Scientist: A methionine on one of the target's helices lies among the heavy-chain loops of our antibody Fv. The target is an ArsR family transcriptional regulator from Salipiger.

Target sequence: MSYAEELREHARIAILRLLDDAPRYTSNVSMMTDLLRAYGIGYTRDQVTGEVHWLREQGLVTTEDHVGFLVVTATVRGLEVAQGVITYPGVQRPRPRG

Starting Fv: VH: EVQLQESGPGLVKPSETLSLTCTVSGDSISNSLWNWIRQPPGRALEWMGYIFSSRLTNYSLSLRSRITISRDTSKNQYSLRLSSVTAADTAMYYCALTDILLRIFSYWGQGTTVTVSS VL: DIVLTQSPSSLSASVGDRVTITCRASESLLDGGNKLLHWFQQKPGKAPKLLIYLASTLESGVPSRFSGSGSGTDFTLTISSLQPEDFATYYCQQHVSFPYTFGQGTKLEIK

This is the structural model for those sequences.
Amino acid sequence: MSYAEELREHARIAILRLLDDAPRYTSNVSMMTDLLRAYGIGYTRDQVTGEVHWLREQGLVTTEDHVGFLVVTATVRGLEVAQGVITYPGVQRPRPRG
Amino acid sequence: EVQLQESGPGLVKPSETLSLTCTVSGDSISNSLWNWIRQPPGRALEWMGYIFSSRLTNYSLSLRSRITISRDTSKNQYSLRLSSVTAADTAMYYCALTDILLRIFSYWGQGTTVTVSS
Amino acid sequence: DIVLTQSPSSLSASVGDRVTITCRASESLLDGGNKLLHWFQQKPGKAPKLLIYLASTLESGVPSRFSGSGSGTDFTLTISSLQPEDFATYYCQQHVSFPYTFGQGTKLEIK
């Protein structure tokens, strides 16, 4: 696996974990772009959008346009991946919090 | 409706730590960034940092080495600690909540003045 | 950091005047279809009060004499008929990315 693919897999789990921490498991790409920088992930909005659409294609999130924001909600499967209940190819395994 | 109130000492000595608490009351506060913003006398507002959830923090670069924001999940409170203060840290300090869907500071506290002086 | 520059820094006007305050950003404040530029009013000793969000949407309870417009990097707050209670300092504020920055403020004095 390439370094670039490892970074994308890391971004995907970070997105799912942000959603797991969010009320009603919902955020938007604009806010997630800011929050991911706190994880040390300096993705652009277009890069975050790309990973959100990949996650949507896998059934791990749903998306909706709301007043010009791309709103993102984790599905039940997305939450199970975020919590480490299941593993999913293309998403980094979450590490236990110490 | 959501209400915020800052509390803490109004006077802090140079080189010591400034410590403030924001008490948040009302419903619907879980879907927010929990910010600290300050305003030196006669100067513009300066965002200092936020906490999201109980553990994800982000700080302004100029303050990053001296600032800690933490949240008490058992109480509707979050705190600011700013170490090694100087007279430049004299300001009105506000807590504020970001509505994450609209990305605005929706609720503000009344503010509390902190003076750094011997 | 996104720098917001307001103009003018201060002004004096009479009741009934039309007042315009501008805010220029060092980079685009557009996020998808939204303009993440907000306007606040601050009276002495008080916390800032939201007037206009997303460049042009009037906050609930704010008089209709206040309006906002703009796109990209150039934004305007307008008061169509100045009232005595509008004496305050006005700030633009961006929420595109941290650090969330404010303009330097525009102090509005009523003659």

Numbering runs sequentially along each chain. How are the partners arranged?

Colleague: Nothing here comes from an assay: the structures and all effects on binding are computed. That methionine is target Met31, on a helical stretch with Ser30, Asp34 and Leu35. The heavy chain covers this stretch and the target loop around Ala22 and Pro23. The light chain also reaches Ser30 and Asp34, along with target Arg45 and Phe69.

Scientist: What does heavy p.Phe52Met do in CDR-H2?

Colleague: It is predicted to bind worse than the starting design. The phenylalanine rests against target Ala22 and Leu35, whereas methionine finds no lasting contact. A flexible chain probably covers this nonpolar patch less well than a broad, rigid ring.

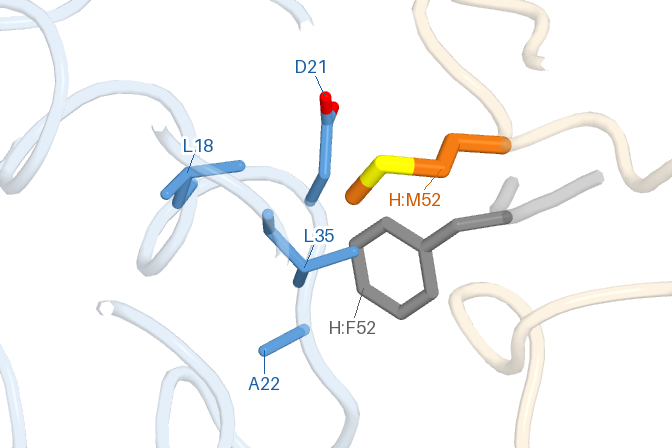
Heavy p.Phe52Met, with the old side chain in gray, the new in orange, and target Leu18, Asp21, Ala22 and Leu35 in blue. Dashes in these pictures mark polar contacts in a single prediction; the text counts only contacts that most of the models share.

Scientist: And heavy p.Asn31Val, in CDR-H1?

Colleague: Predicted affinity is about unchanged. Asparagine lies against target Pro23, which valine only grazes. Heavy Ile29, Ser32 and Leu102 pick up packing, but heavy Arg103 loses its hydrogen bonds to target Ser30 and heavy Ile100 leaves Met31. These shifts may cancel out, and we keep the starting design.

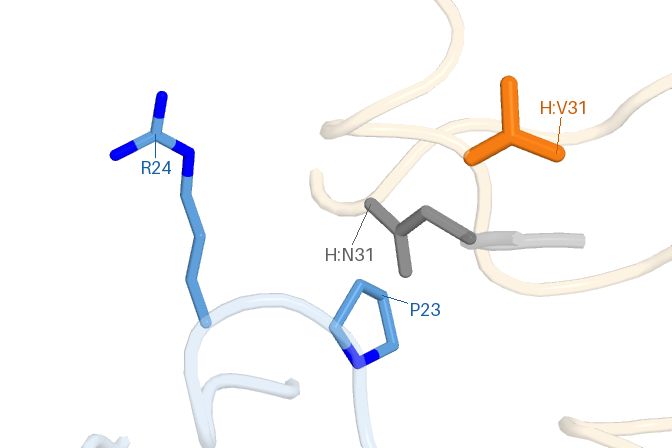
Heavy p.Asn31Val beside target Pro23 and Arg24.

Scientist: What about light p.Asp31Asn, in CDR-L1?

Colleague: That brings a large predicted loss. The aspartate forms a salt bridge with target Arg45 and a hydrogen bond with Ser30. Asparagine is similar in size but neutral, so the missing charge is the likely cause. The variant cannot be placed reliably on the target, leaving its contacts unknown.

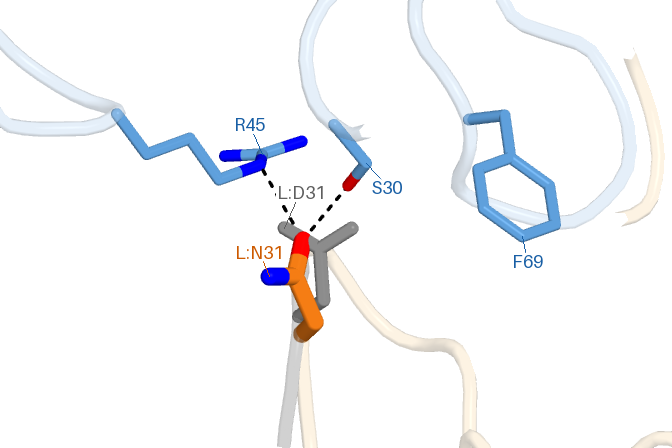
Light p.Asp31Asn with target Ser30, Arg45 and Phe69.

Scientist: How does light p.Tyr100His fare in CDR-L3?

Colleague: It underperforms badly in silico. Tyrosine donates a hydrogen bond to target Asp34. Histidine can be a donor too, but it is shorter and may not span the gap. That remains an inference, because this variant's position on the target is uncertain.

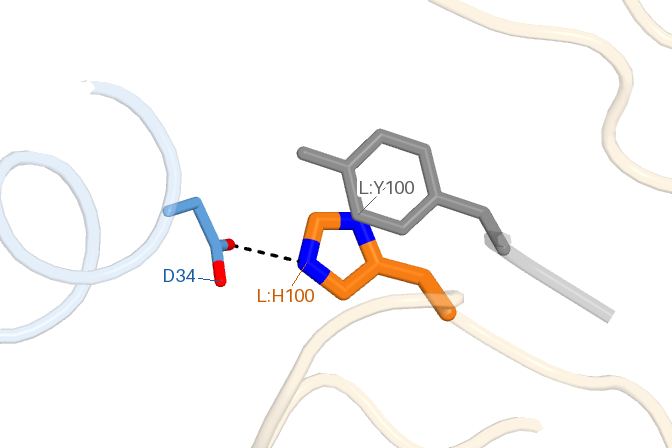
Light p.Tyr100His and target Asp34.

Scientist: Moving to CDR-H3, what happens with heavy p.Leu101Tyr?

Colleague: Predicted affinity decreases. Leucine only brushes target Asn28 and Phe69, while tyrosine packs against Val71. However, light Val96 loses its backbone hydrogen bond to target Arg45. The larger ring may shift the fit, though the contacts do not clearly explain the result.

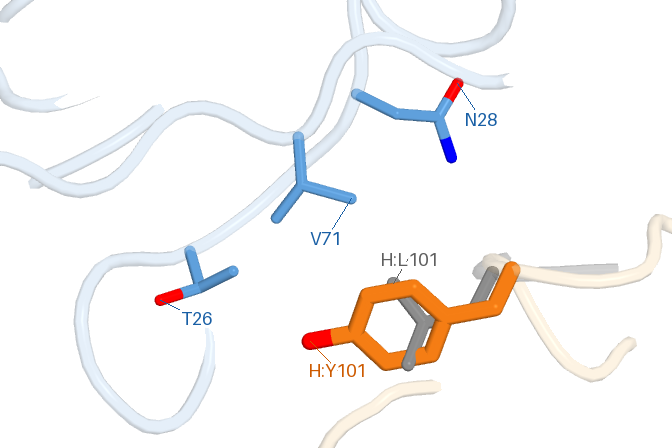
Heavy p.Leu101Tyr among target Thr26, Asn28 and Val71.

Scientist: And heavy p.Arg103Lys, in the same loop?

Colleague: This variant is predicted to bind better and becomes the current lead. Lysine preserves the salt bridge to target Asp34, the hydrogen bonds to Ser30 and the packing on Met31. It gives up Phe69 but no longer sits close to the like charge of target Arg45. Elsewhere, heavy Phe52 gains target Leu18, heavy Ser53 gains Asp21 and heavy Leu101 gains Thr26, although light Val96 loses its bond to Arg45. The smaller charged group plausibly reaches Asp34 with less crowding and repulsion.

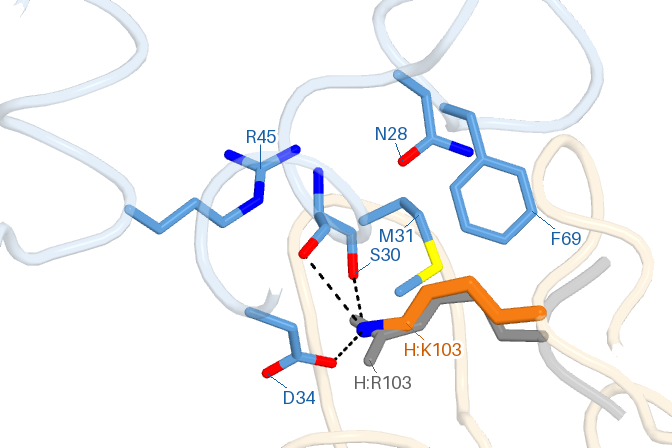
Heavy p.Arg103Lys with target Asn28, Ser30, Met31, Asp34, Arg45 and Phe69.

Scientist: With that lysine in place, what does heavy p.Asn31Arg do?

Colleague: It gives a predicted gain, so the current lead now carries both changes. In the lysine design, this asparagine has no stable contact. Arginine hydrogen-bonds to the backbone of target Asp20 and lies along Asp21, Ala22 and Tyr25. Its length seems to reach what asparagine and valine cannot, and a positive charge should suit this acidic neighborhood.

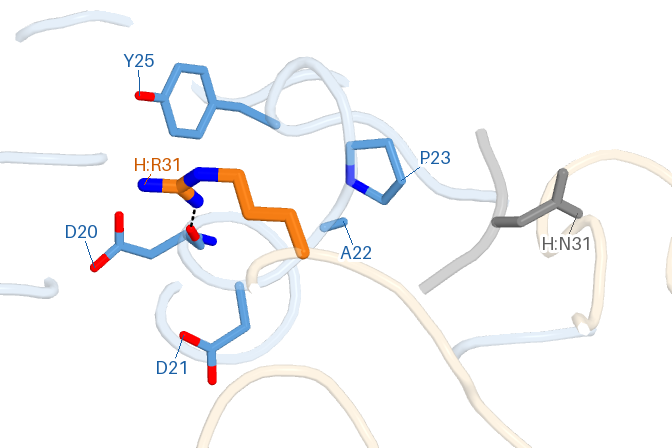
Heavy p.Asn31Arg near target Asp20, Asp21, Ala22, Pro23 and Tyr25, with the old binder laid onto the new pose.

Scientist: What about heavy p.Leu33Asn, also in CDR-H1?

Colleague: It underperforms the current lead in silico. Both side chains make only glancing contact with target Met31 and Leu35, so the contacts explain little. A polar amide may simply be less comfortable beside those nonpolar residues.

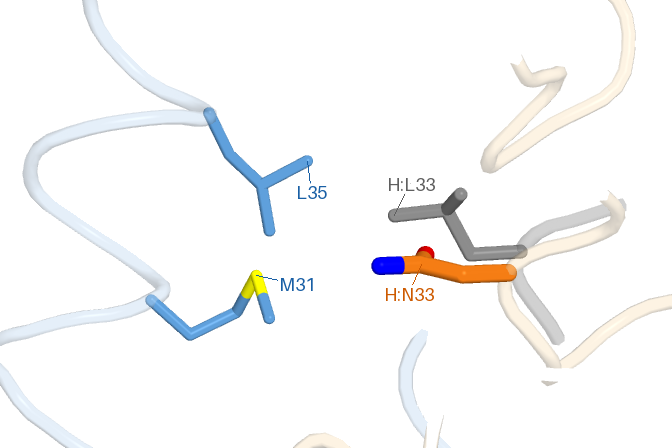
Heavy p.Leu33Asn facing target Met31 and Leu35.

Scientist: How does heavy p.Phe52Leu compare?

Colleague: The result is a predicted loss. In the current lead, the ring packs against target Leu18, Asp21, Ala22 and Leu35. Leucine merely skims the patch and misses Ala22. Together with the methionine variant, this suggests that being hydrophobic is not enough, and that the ring's size and shape matter.

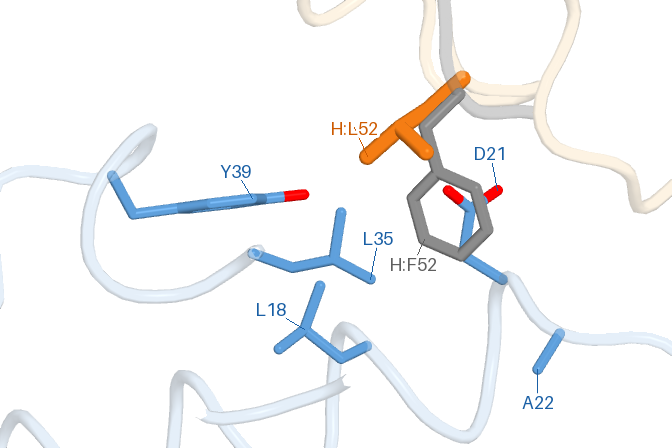
Heavy p.Phe52Leu with target Leu18, Asp21, Ala22, Leu35 and Tyr39.

Scientist: And light p.Gly32Glu, in CDR-L1?

Colleague: It performs about the same in silico, and the current lead stays. Glycine is just within reach of target Arg45. Glutamate grazes Arg45 and Gly68 without forming a salt bridge, so proximity to an opposite charge apparently adds little here.

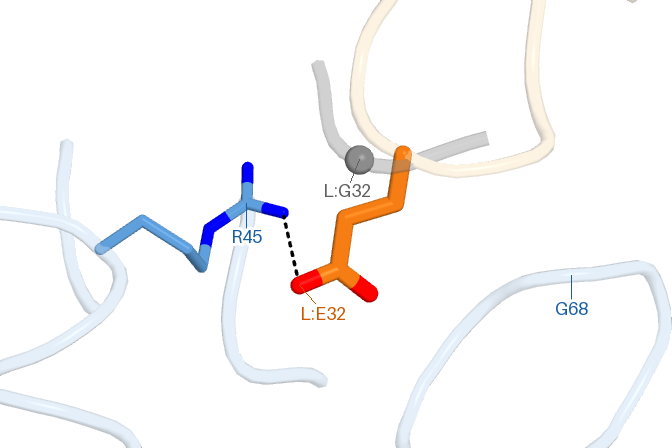
Light p.Gly32Glu near target Arg45 and Gly68.

Scientist: Suppose heavy p.Arg31Leu, p.Leu56Val and p.Leu101Arg come together?

Colleague: The combination is predicted to bind worse. Heavy Leu31 lacks the arginine's bond to target Asp20 and only brushes Pro23. In CDR-H2, Val56 holds target Tyr39 but loses Ala38. Heavy Arg101 retains the backbone hydrogen bond to target Asn28, while trading Thr26 and Ser27 for His66. Heavy Ile100 also comes away from target Ser27 and Met31. With simultaneous changes, none can be blamed individually.

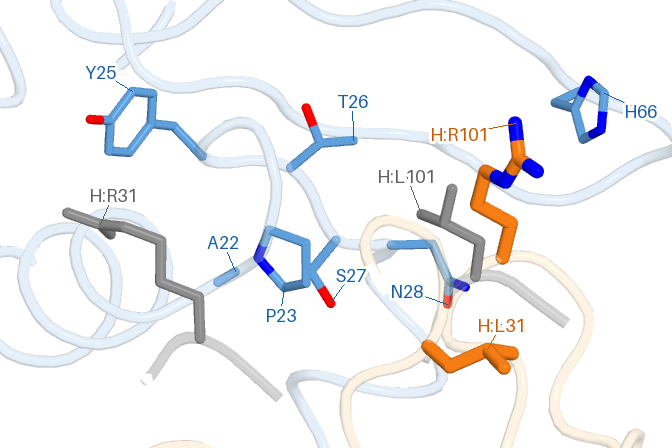
Heavy p.Leu101Arg and p.Arg31Leu with target Ala22, Pro23, Tyr25, Thr26, Ser27, Asn28 and His66.

Scientist: What does heavy p.Arg31Glu do on its own?

Colleague: Predicted affinity decreases relative to the current lead. Glutamate packs on target Pro23 but loses the bond to Asp20 and the contacts with Asp21, Ala22 and Tyr25. It cannot donate a hydrogen bond as arginine does, and the target's aspartates probably repel it.

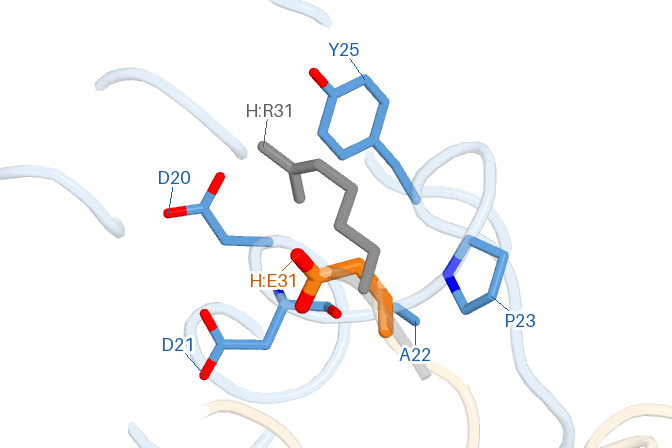
Heavy p.Arg31Glu beside target Asp20, Asp21, Ala22, Pro23 and Tyr25.

Scientist: And heavy p.Leu102Gly, in CDR-H3?

Colleague: That variant is predicted to bind far worse. Leucine has only marginal contact with target Asn28 and Phe69, and glycine with Met31. Yet heavy Arg31, in another loop, loses its hold on target Asp20, Asp21 and Ala22. Perhaps the leucine braces CDR-H3, and flexible glycine lets the whole Fv shift. Few direct contacts do not make a residue dispensable.

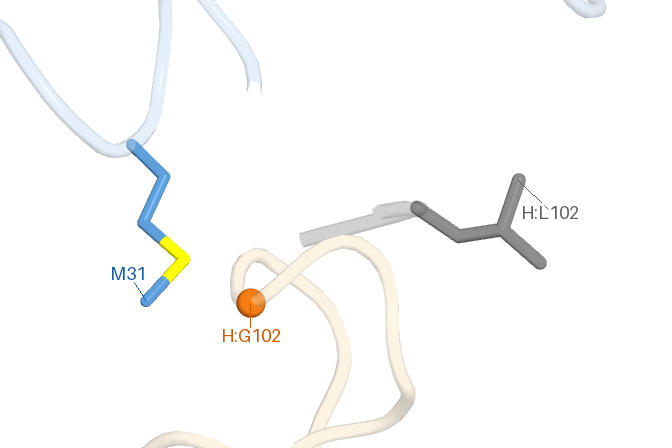
Heavy p.Leu102Gly and target Met31, with the old binder laid onto the new pose.

Scientist: What is the outcome for light p.Tyr100Asp?

Colleague: It shows a predicted loss. The tyrosine's hydrogen bond to target Asp34 disappears, and aspartate makes no consistent contact. Like histidine, it is probably too short, and it also brings a negative charge toward an acidic partner.

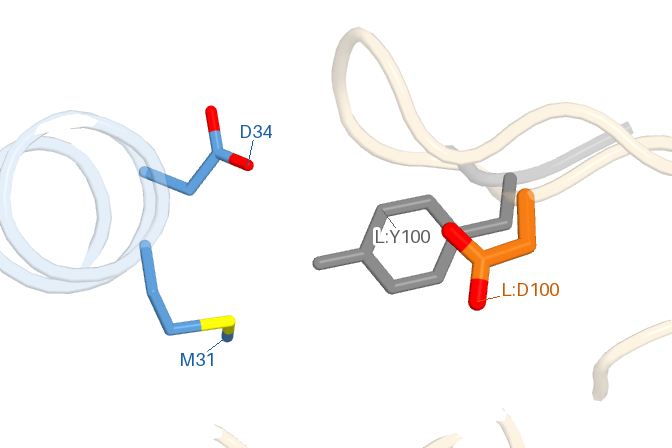
Light p.Tyr100Asp with target Met31 and Asp34.

Scientist: How about heavy p.Ser53Gly and p.Ser54Arg, together with light p.Leu30Asn?

Colleague: This variant outperforms the current lead in silico and replaces it. Both CDR-H2 serines hydrogen-bond to target Asp21 in the earlier design. Heavy Gly53 now hardly meets it, but heavy Arg54 forms salt bridges with target Asp20 and Asp21, and heavy Arg31 gains one with Asp20. Light position 30, in CDR-L1, has no steady contact either way. Charge pairing is a plausible explanation, but no variant separates these changes.

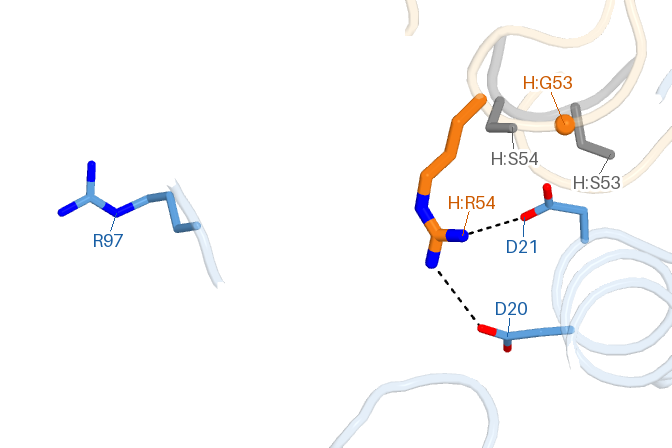
Heavy p.Ser54Arg and p.Ser53Gly with target Asp20, Asp21 and Arg97.

Scientist: Which design comes out best overall?

Colleague: That one, carrying heavy p.Asn31Arg, p.Ser53Gly, p.Ser54Arg and p.Arg103Lys, plus light p.Leu30Asn. It is predicted to bind far better than the starting design, with a confidently modelled interface.

Final Fv: VH: EVQLQESGPGLVKPSETLSLTCTVSGDSISRSLWNWIRQPPGRALEWMGYIFGRRLTNYSLSLRSRITISRDTSKNQYSLRLSSVTAADTAMYYCALTDILLKIFSYWGQGTTVTVSS VL: DIVLTQSPSSLSASVGDRVTITCRASESLNDGGNKLLHWFQQKPGKAPKLLIYLASTLESGVPSRFSGSGSGTDFTLTISSLQPEDFATYYCQQHVSFPYTFGQGTKLEIK

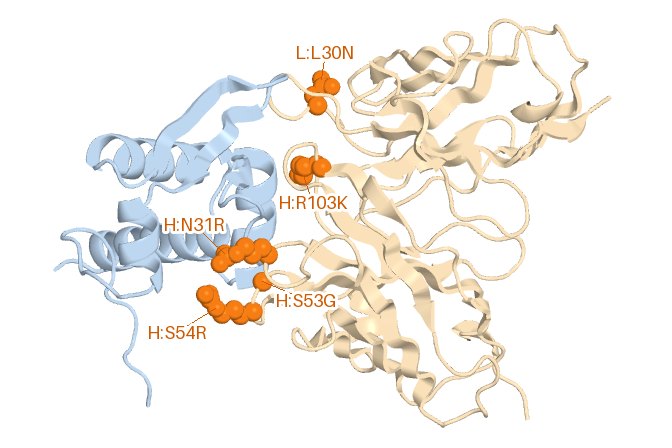
The whole final complex, with the target pale blue, the binder pale orange, and side chains that differ from the start as orange spheres.

Scientist: So what does this target want from a binder?

Colleague: The predictions favor complementary charges around a nonpolar center. Target Asp20 and Asp21 suit long, positive side chains: arginine at heavy 31 and probably at heavy 54. Target Asp34 favors lysine over arginine at heavy 103, with tyrosine at light 100 as a hydrogen-bond donor. Target Arg45 calls for aspartate at light 31.

Between these, the modelled interface relies on the ring of heavy Phe52 against target Leu18, Ala22 and Leu35. Heavy Ile100 and Leu101 supply packing and backbone hydrogen bonds to target Asn28, heavy Leu56 covers Ala38 and Tyr39, and light Asn34, Leu36 and Leu54 meet Phe69. Leucine is also preferred at heavy 33 and 102, despite little direct contact.

The predictions argue against acidic residues facing the target's aspartates, neutralizing light Asp31, shortening light Tyr100, or replacing heavy Phe52 with methionine or leucine. They also disfavor asparagine at heavy 33, tyrosine at heavy 101 and, strongly, glycine at heavy 102.